Target, a DUF3024 domain-containing protein from Gammaproteobacteria: MVNRGALMLRYSQVAVDWLNKVDPVPTSELTVESVNEERTVYLVSNEVADSPDSVMAWVKLNHLVLFEGELFQWYVDESLWPKKRNWALFQEWFTIECHSVVEDTMIGHPIIDDDA

Starting design, an 89-residue helical minibinder: GQIYSDKIFQLHKKWLKAMIDYIKAFPAQDKKAKKLAEEMEAAQQESLDELAKSDRPELKLAYEQWKQKGLRTAKKIYKEMEEDIRENQ

This is the structural model for those sequences.
């Protein structure tokens, strides 16, 4: 057991519709199913993961950075991003999922940056 | 026939790594993150410059994609390039 929680953002249909609408070079249509198949796992402190209220407070405080990180997954061109990336839009786009129990099966082998 | 040259593949690989390095560092909003953003932008431009040398429709489309598409598309394209090169060796 590690001293971290695992947080993920689930995309809504509203978010997927936006991502498809702004795509100036459409090659394939995104779906709610496809965008949620593989998501970034954000490691957060145990204190953050402790309750729904602590999770929500942390995500709200960090929503701009989280939103930009997610948008970068789809577009490096920031002109294609929503201009008002406020908390209301964030909640319209994302459902917050957080798990307080995380097991590292690589016992004795700490997580390292693969670029190191 | 092979769509992507080895040079384009190596440039894309370099850009993909730079994007991953940048997004890992982005939340800190520090000097390291700013340096990685500059390196990512430089790698992107190098890739775009190489793509722009070709009149092939496939590479013109790739140019427009590389200019705007993000990390998930870059990962998908990397896999497609890998397959293209292996199938045409």
């Amino acid at each position: 057991m590690v001293n971290r929680g695992a947080l993920m953002l689930r995309y809504s249909q509203v978010a997927v519709d936006w991502l498809n609408k702004v795509d100036p070079v459409p090659t394939s249509e995104l779906t709610v199913e496809s965008v949620n198949e593989e998501r970034t796992v954000y490691l957060v402190s145990n204190e953050v993961a402790d309750s729904p209220d602590s999770v929500m407070a942390w995500v709200k405080l960090n929503h701009l950075v989280l939103f930009e990180g997610e948008l970068f997954q789809w577009y490096v061109d920031e002109s294609l991003w929503p201009k008002k990336r406020n908390w209301a839009l964030f909640q319209e786009w994302f459902t917050i999922e957080c798990h307080s129990v995380v097991e590292d099966t690589m016992i004795g082998h700490p997580i390292i940056d693969d670029d190191a | 026939g092979q769509i992507y040259s080895d040079k384009i593949f190596q440039l894309h690989k370099k850009w993909l790594k730079a994007m991953i390095d940048y997004i890992k560092a982005f939340p800190a909003q520090d000097k390291k993150a700013k340096k990685l953003a500059e390196e990512m932008e430089a790698a992107q431009q190098e890739s775009l410059d190489e793509l722009a040398k070709s009149d092939r429709p496939e590479l013109k489309l790739a140019y427009e994609q590389w200019k705007q598409k993000g990390l998930r598309t870059a990962k998908k394209i990397y896999k497609e390039m890998e397959e293209d090169i292996r199938e045409n060796q």

The site centres on a target helix carrying V65, E68, G69, F72, Q73 and W74, and the loop that follows it, Y75 to D77. The target's D23 to T27 loop and acidic D113 to D115 tail also border the binder. Every structure and binding outcome here comes from computation rather than experiment. Each candidate is compared with the baseline, the best design up to that point.

## Candidate 1: position 19

The swap is M to L at position 19, in the binder's first helix, where methionine rests against target F72. After this swap, the predicted affinity is much lower. Leucine still meets F72, so the contacts do not explain the loss; its branched side chain may fit less well than flexible methionine.

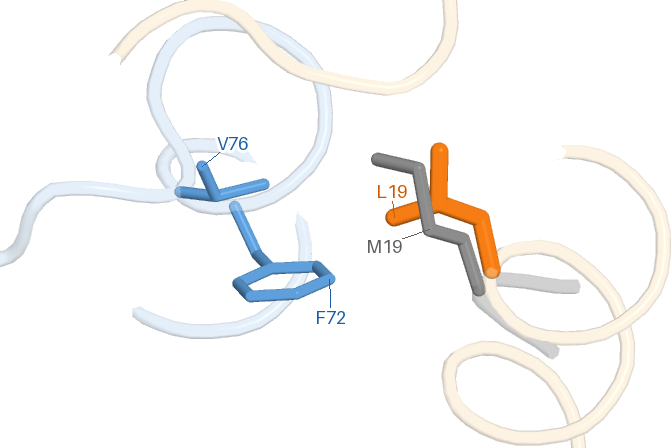
M to L at position 19 beside target F72 and V76, with the old side chain gray, the new one orange and target residues blue. The close-ups each come from a single predicted structure, whose polar contacts are dashed; some don't hold up in repeat predictions, and the text doesn't count them.

## Candidate 2: positions 26 and 65

This candidate pairs F to Y at position 26 with Q to R at position 65. Binder F26 lies against target V65 and E68, while Q65, in the third helix, grazes target V25 and T27. Here the pair lowers predicted binding.

Tyrosine keeps the packing and hydrogen bonds to E68, and arginine settles against V25 and T27, but binder Q68 loses its backbone bond to target D77. Neither swap can be blamed alone.

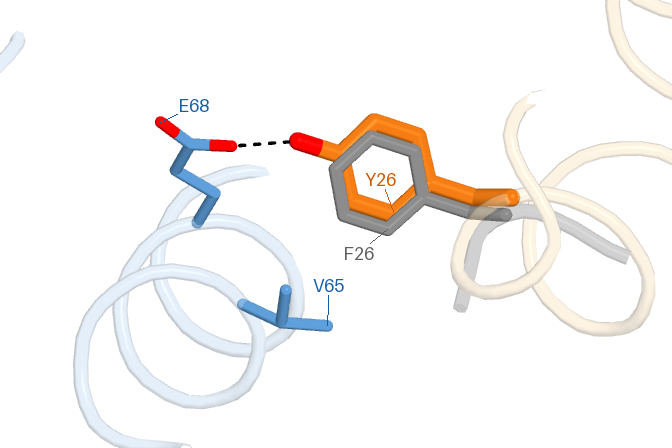
F to Y at position 26, with target V65 and E68.

## Candidate 3: position 73

The swap T to N at position 73 changes a fourth-helix residue with no lasting target contact. In this variant, the modelled interaction is disfavoured. Asparagine makes no steady contact either. Binder K32 gains a salt bridge to target D115, but binder L71 loses its backbone hydrogen bond to target F72, suggesting that the swap disturbs the neighbouring main chain.

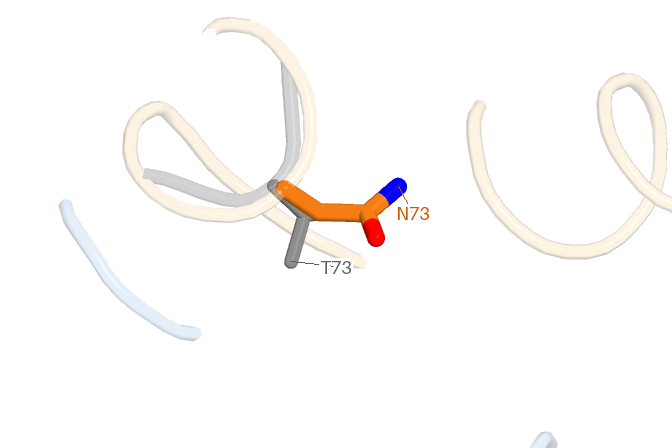
T to N at position 73, with no target residue near enough to draw.

## Candidate 4: position 72

The swap is R to Q at position 72. This fourth-helix arginine hydrogen bonds to the backbone of target V35 and E38, pairs its main chain with target Q73, and lies against Q73 and W74. Where the swap is made, predicted affinity falls steeply. The variant cannot be placed reliably on the target. Shorter, neutral glutamine probably cannot reach the backbone groups that arginine engages.

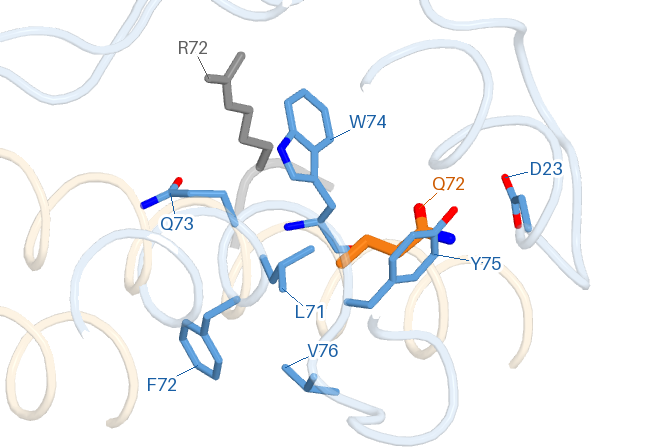
R to Q at position 72, overlaid on the baseline pose near target F72, Q73 and W74.

## Candidate 5: position 21

The swap D to K at position 21 reverses a first-helix charge that has no steady target partner. The predicted affinity shows a decline from the baseline. Lysine might seem suited to the acidic tail, but it finds no stable partner, and binder Q68 loses its backbone bond to target D77. The local contacts offer no clear cause.

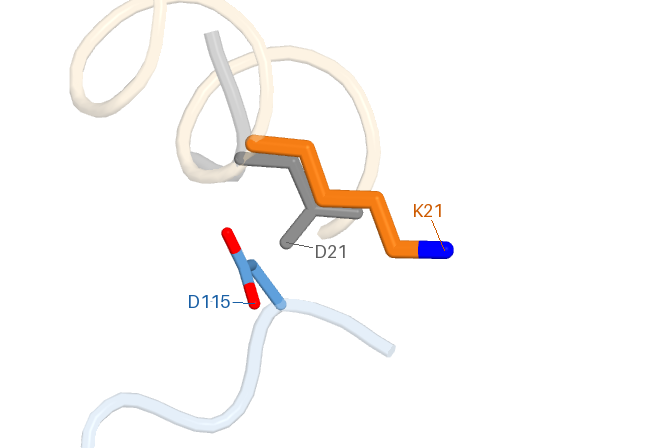
D to K at position 21, with target D115.

## Candidate 6: positions 23 and 66

This candidate combines I to L at position 23 with W to V at position 66. Binder I23 sits against target F72, and W66, in the third helix, only brushes target V76. My read of the prediction is a gain in affinity, and both swaps enter the baseline.

The new residues keep the same partners. Leucine may fit F72 better, or removing a bulky tryptophan may ease the third helix into place, but the contacts cannot separate these ideas.

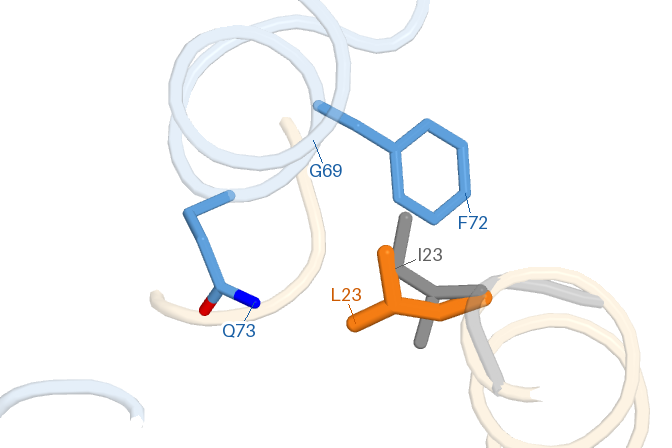
I to L at position 23, with target G69, F72 and Q73.

## Candidate 7: positions 26 and 72

The swaps are F to Y at position 26 and R to Y at position 72. Binder F26 now touches target E68 and G69, while R72 retains its links to target V35, E38, Q73 and W74. After these swaps, the computed affinity is far lower, and no dependable pose emerges. Losing arginine is a plausible cause given candidate 4, though tyrosine at position 26 may contribute.

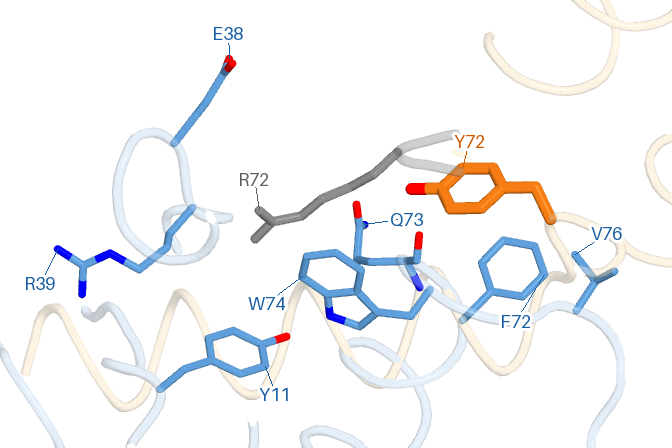
R to Y at position 72, overlaid on the baseline pose near target E38, R39, Q73 and W74.

## Candidate 8: position 70

The swap is G to N at position 70, in the loop between the binder's third and fourth helices, where glycine shares a backbone hydrogen bond with target W74. Here the swap sharply lowers predicted binding and leaves the binder's placement uncertain. Such a close main-chain approach probably needs glycine's small size or its freedom to adopt unusual backbone angles.

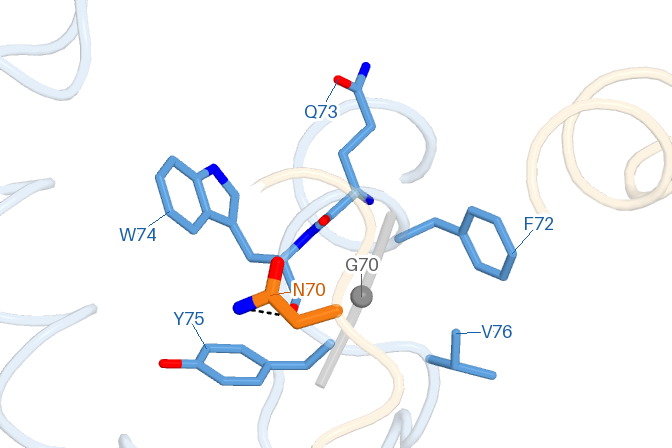
G to N at position 70, with target F72 through V76.

## Candidate 9: positions 26 and 65

This candidate has F to Q at position 26 and Q to Y at position 65. The phenylalanine covers target E68 and G69, and the original glutamine skims target V25 and T27. In this variant, the modelled interaction is strongly disfavoured. There is no trustworthy pose to inspect. A polar amide may fail to replace the ring's packing, but the swaps are not tested separately.

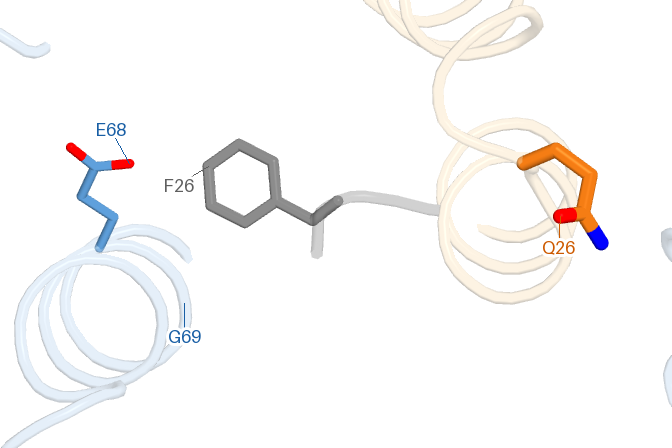
F to Q at position 26, overlaid on the baseline pose beside target E68 and G69.

## Candidate 10: position 68

The swap is Q to Y at position 68, at the end of the third helix. Glutamine touches target P24 and forms backbone hydrogen bonds with target V76 and D77. Where this swap is made, predicted affinity climbs, and Y68 joins the baseline.

Tyrosine keeps those bonds and spreads across target P24, D77 and L80. Binder M19 also picks up target V76, while R72 loses its bond to target V35. The ring likely helps by burying more surface without disrupting the backbone pairing.

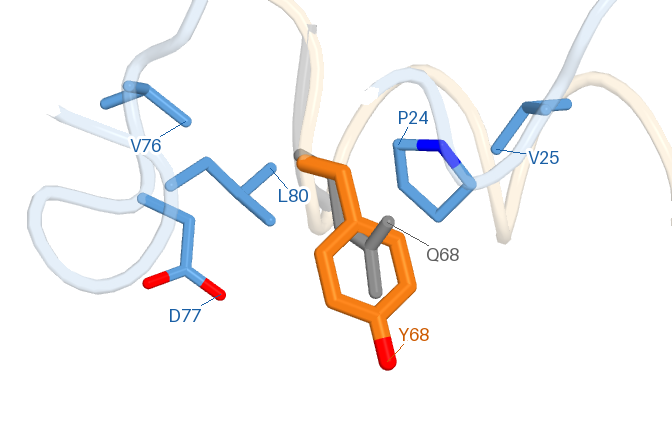
Q to Y at position 68, with target P24, V25, V76, D77 and L80.

## Candidate 11: position 44

The swap Q to N at position 44 shortens a second-helix residue that just reaches target V76. The predicted affinity shows a large decline from the baseline.

Asparagine has no steady target contact. Binder R72 regains its bond to target V35, but binder M19, K24 and K69 lose contacts with target V76, D115 and V25, respectively. These scattered changes suggest that glutamine helps position other parts of the interface.

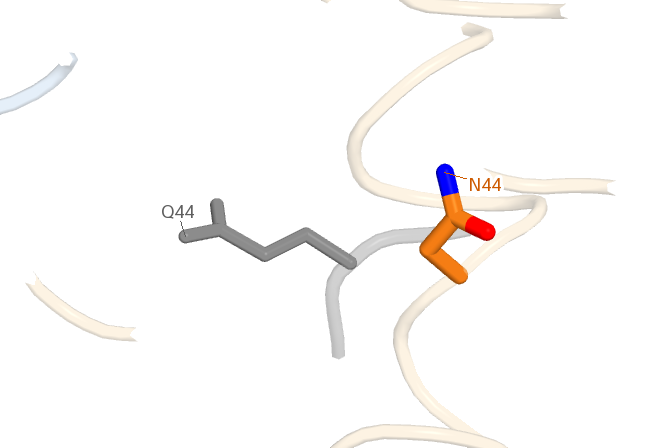
Q to N at position 44, with the old binder overlaid on the new pose and no target residue near enough to draw.

## Candidate 12: position 24

The swap is K to Q at position 24, where the first-helix lysine forms salt bridges with target D113 and D115. My read is probably no real difference in predicted affinity, so the baseline keeps lysine. Glutamine only grazes D113, and binder M19 loses target V76. The bridges may be worth little because water competes for exposed charges.

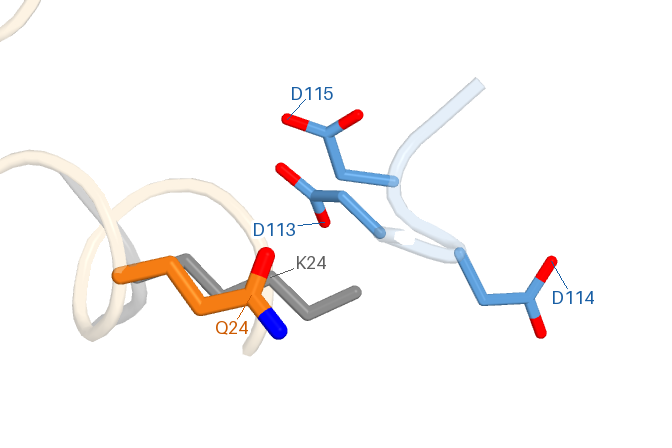
K to Q at position 24, with target D113, D114 and D115.

## Candidate 13: position 26

The sole swap is F to H at position 26, whose ring rests on target E68 in this baseline. After the swap, the predicted affinity is much lower, with no convincing bound arrangement. Histidine is aromatic but smaller and more polar, which suggests that this position needs a nonpolar ring. That reading also fits the earlier tyrosine and glutamine variants.

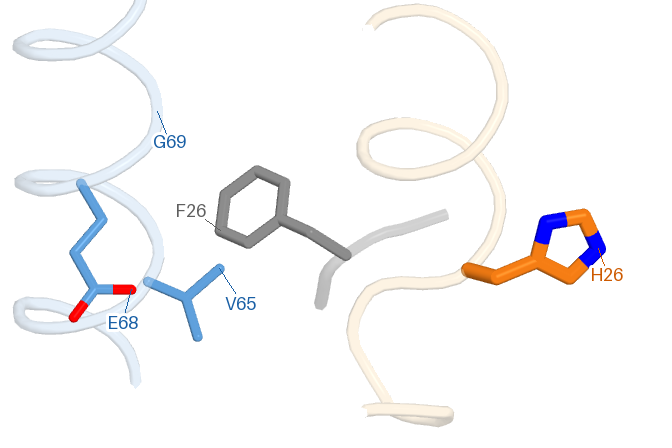
F to H at position 26, overlaid on the baseline pose near target V65, E68 and G69.

## Candidate 14: positions 23 and 61

The swaps are L to Q at position 23 and L to M at position 61. Binder L23 touches target F72, and L61, in the third helix, touches target T27. Here the pair keeps predicted binding about steady, and neither is carried forward.

Glutamine still lies against F72, while methionine reaches target V25 as well as T27. Position 23 may tolerate a polar side chain, or the two effects may cancel.

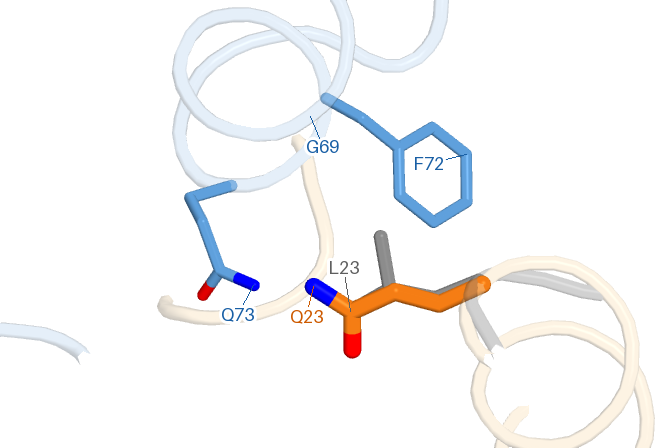
L to Q at position 23, with target G69, F72 and Q73.

## Candidate 15: positions 19 and 68

This candidate combines M to I at position 19 with Y to E at position 68. Binder M19 contacts target F72 and V76; Y68 covers target P24, D77 and L80 and bonds to the backbone of V76 and D77. In this variant, the modelled interaction is heavily disfavoured, and the pose is unresolved.

Glutamate removes the ring and could repel D77, while isoleucine introduces branching, as leucine does in candidate 1. Either or both may be responsible.

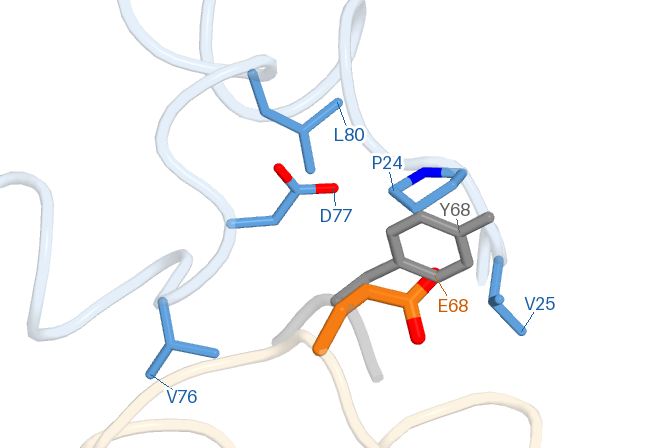
Y to E at position 68, with target P24, V25, V76, D77 and L80.

## Candidate 16: position 27

The swap is P to L at position 27, near the end of the first helix, where proline touches target V65. With this swap, predicted affinity climbs, and L27 enters the baseline.

Leucine reaches target Y42, and binder Q29 now meets V65, although binder M19 loses target V76 and K69 no longer packs against target V25. The gain may reflect the new hydrophobic contact, a helix end freed from proline's constraint, or both.

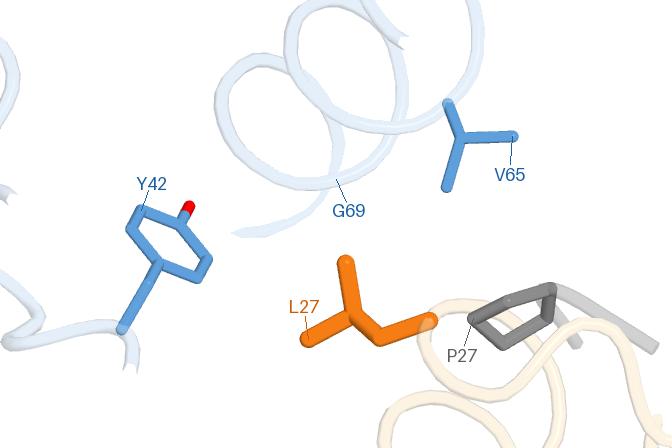
P to L at position 27, with target Y42, V65 and G69.

## The resulting design

The best design overall: GQIYSDKIFQLHKKWLKAMIDYLKAFLAQDKKAKKLAEEMEAAQQESLDELAKSDRPELKLAYEQVKYKGLRTAKKIYKEMEEDIRENQ

It carries I to L at position 23, P to L at position 27, W to V at position 66 and Q to Y at position 68. Its predicted binding is far better than the starting design's, and its modelled interface is confident.

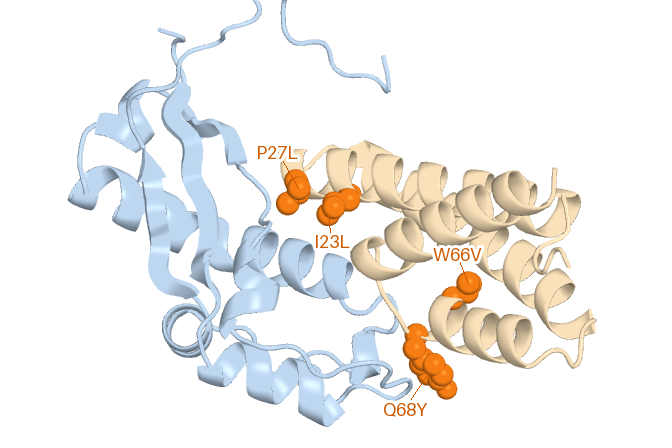
The whole final complex, with the target pale blue, the binder pale orange and side chains that differ from the start as orange spheres.

## What this target wants

The predictions favour a binder whose residues 68 to 72 run closely along the target backbone from F72 to V76. This stretch does best with tyrosine at 68 over target P24 and L80, glycine at 70 beside target W74, and arginine at 72 reaching the backbone of target E38. Binder K69, which pairs with target D23, and binder L71 also take part but are never varied.

Against the target helix, the predictions favour nonpolar side chains of particular shapes: unbranched methionine at 19 on F72, and phenylalanine at 26 across V65, E68 and G69. Binder Y22, L23 and M40 complete the packing around F72, though leucine at 23 shows a benefit only in combination with valine at 66. Leucine at 27 extends the patch to target Y42. The salt bridges from binder position 24 appear dispensable.

The predictions argue against branching at 19, polar replacements at 26, a larger residue at 70 and giving up arginine at 72. They also favour keeping binder D21, Q44 and T73, where the swaps tried cost predicted affinity despite little or no direct contact with the target.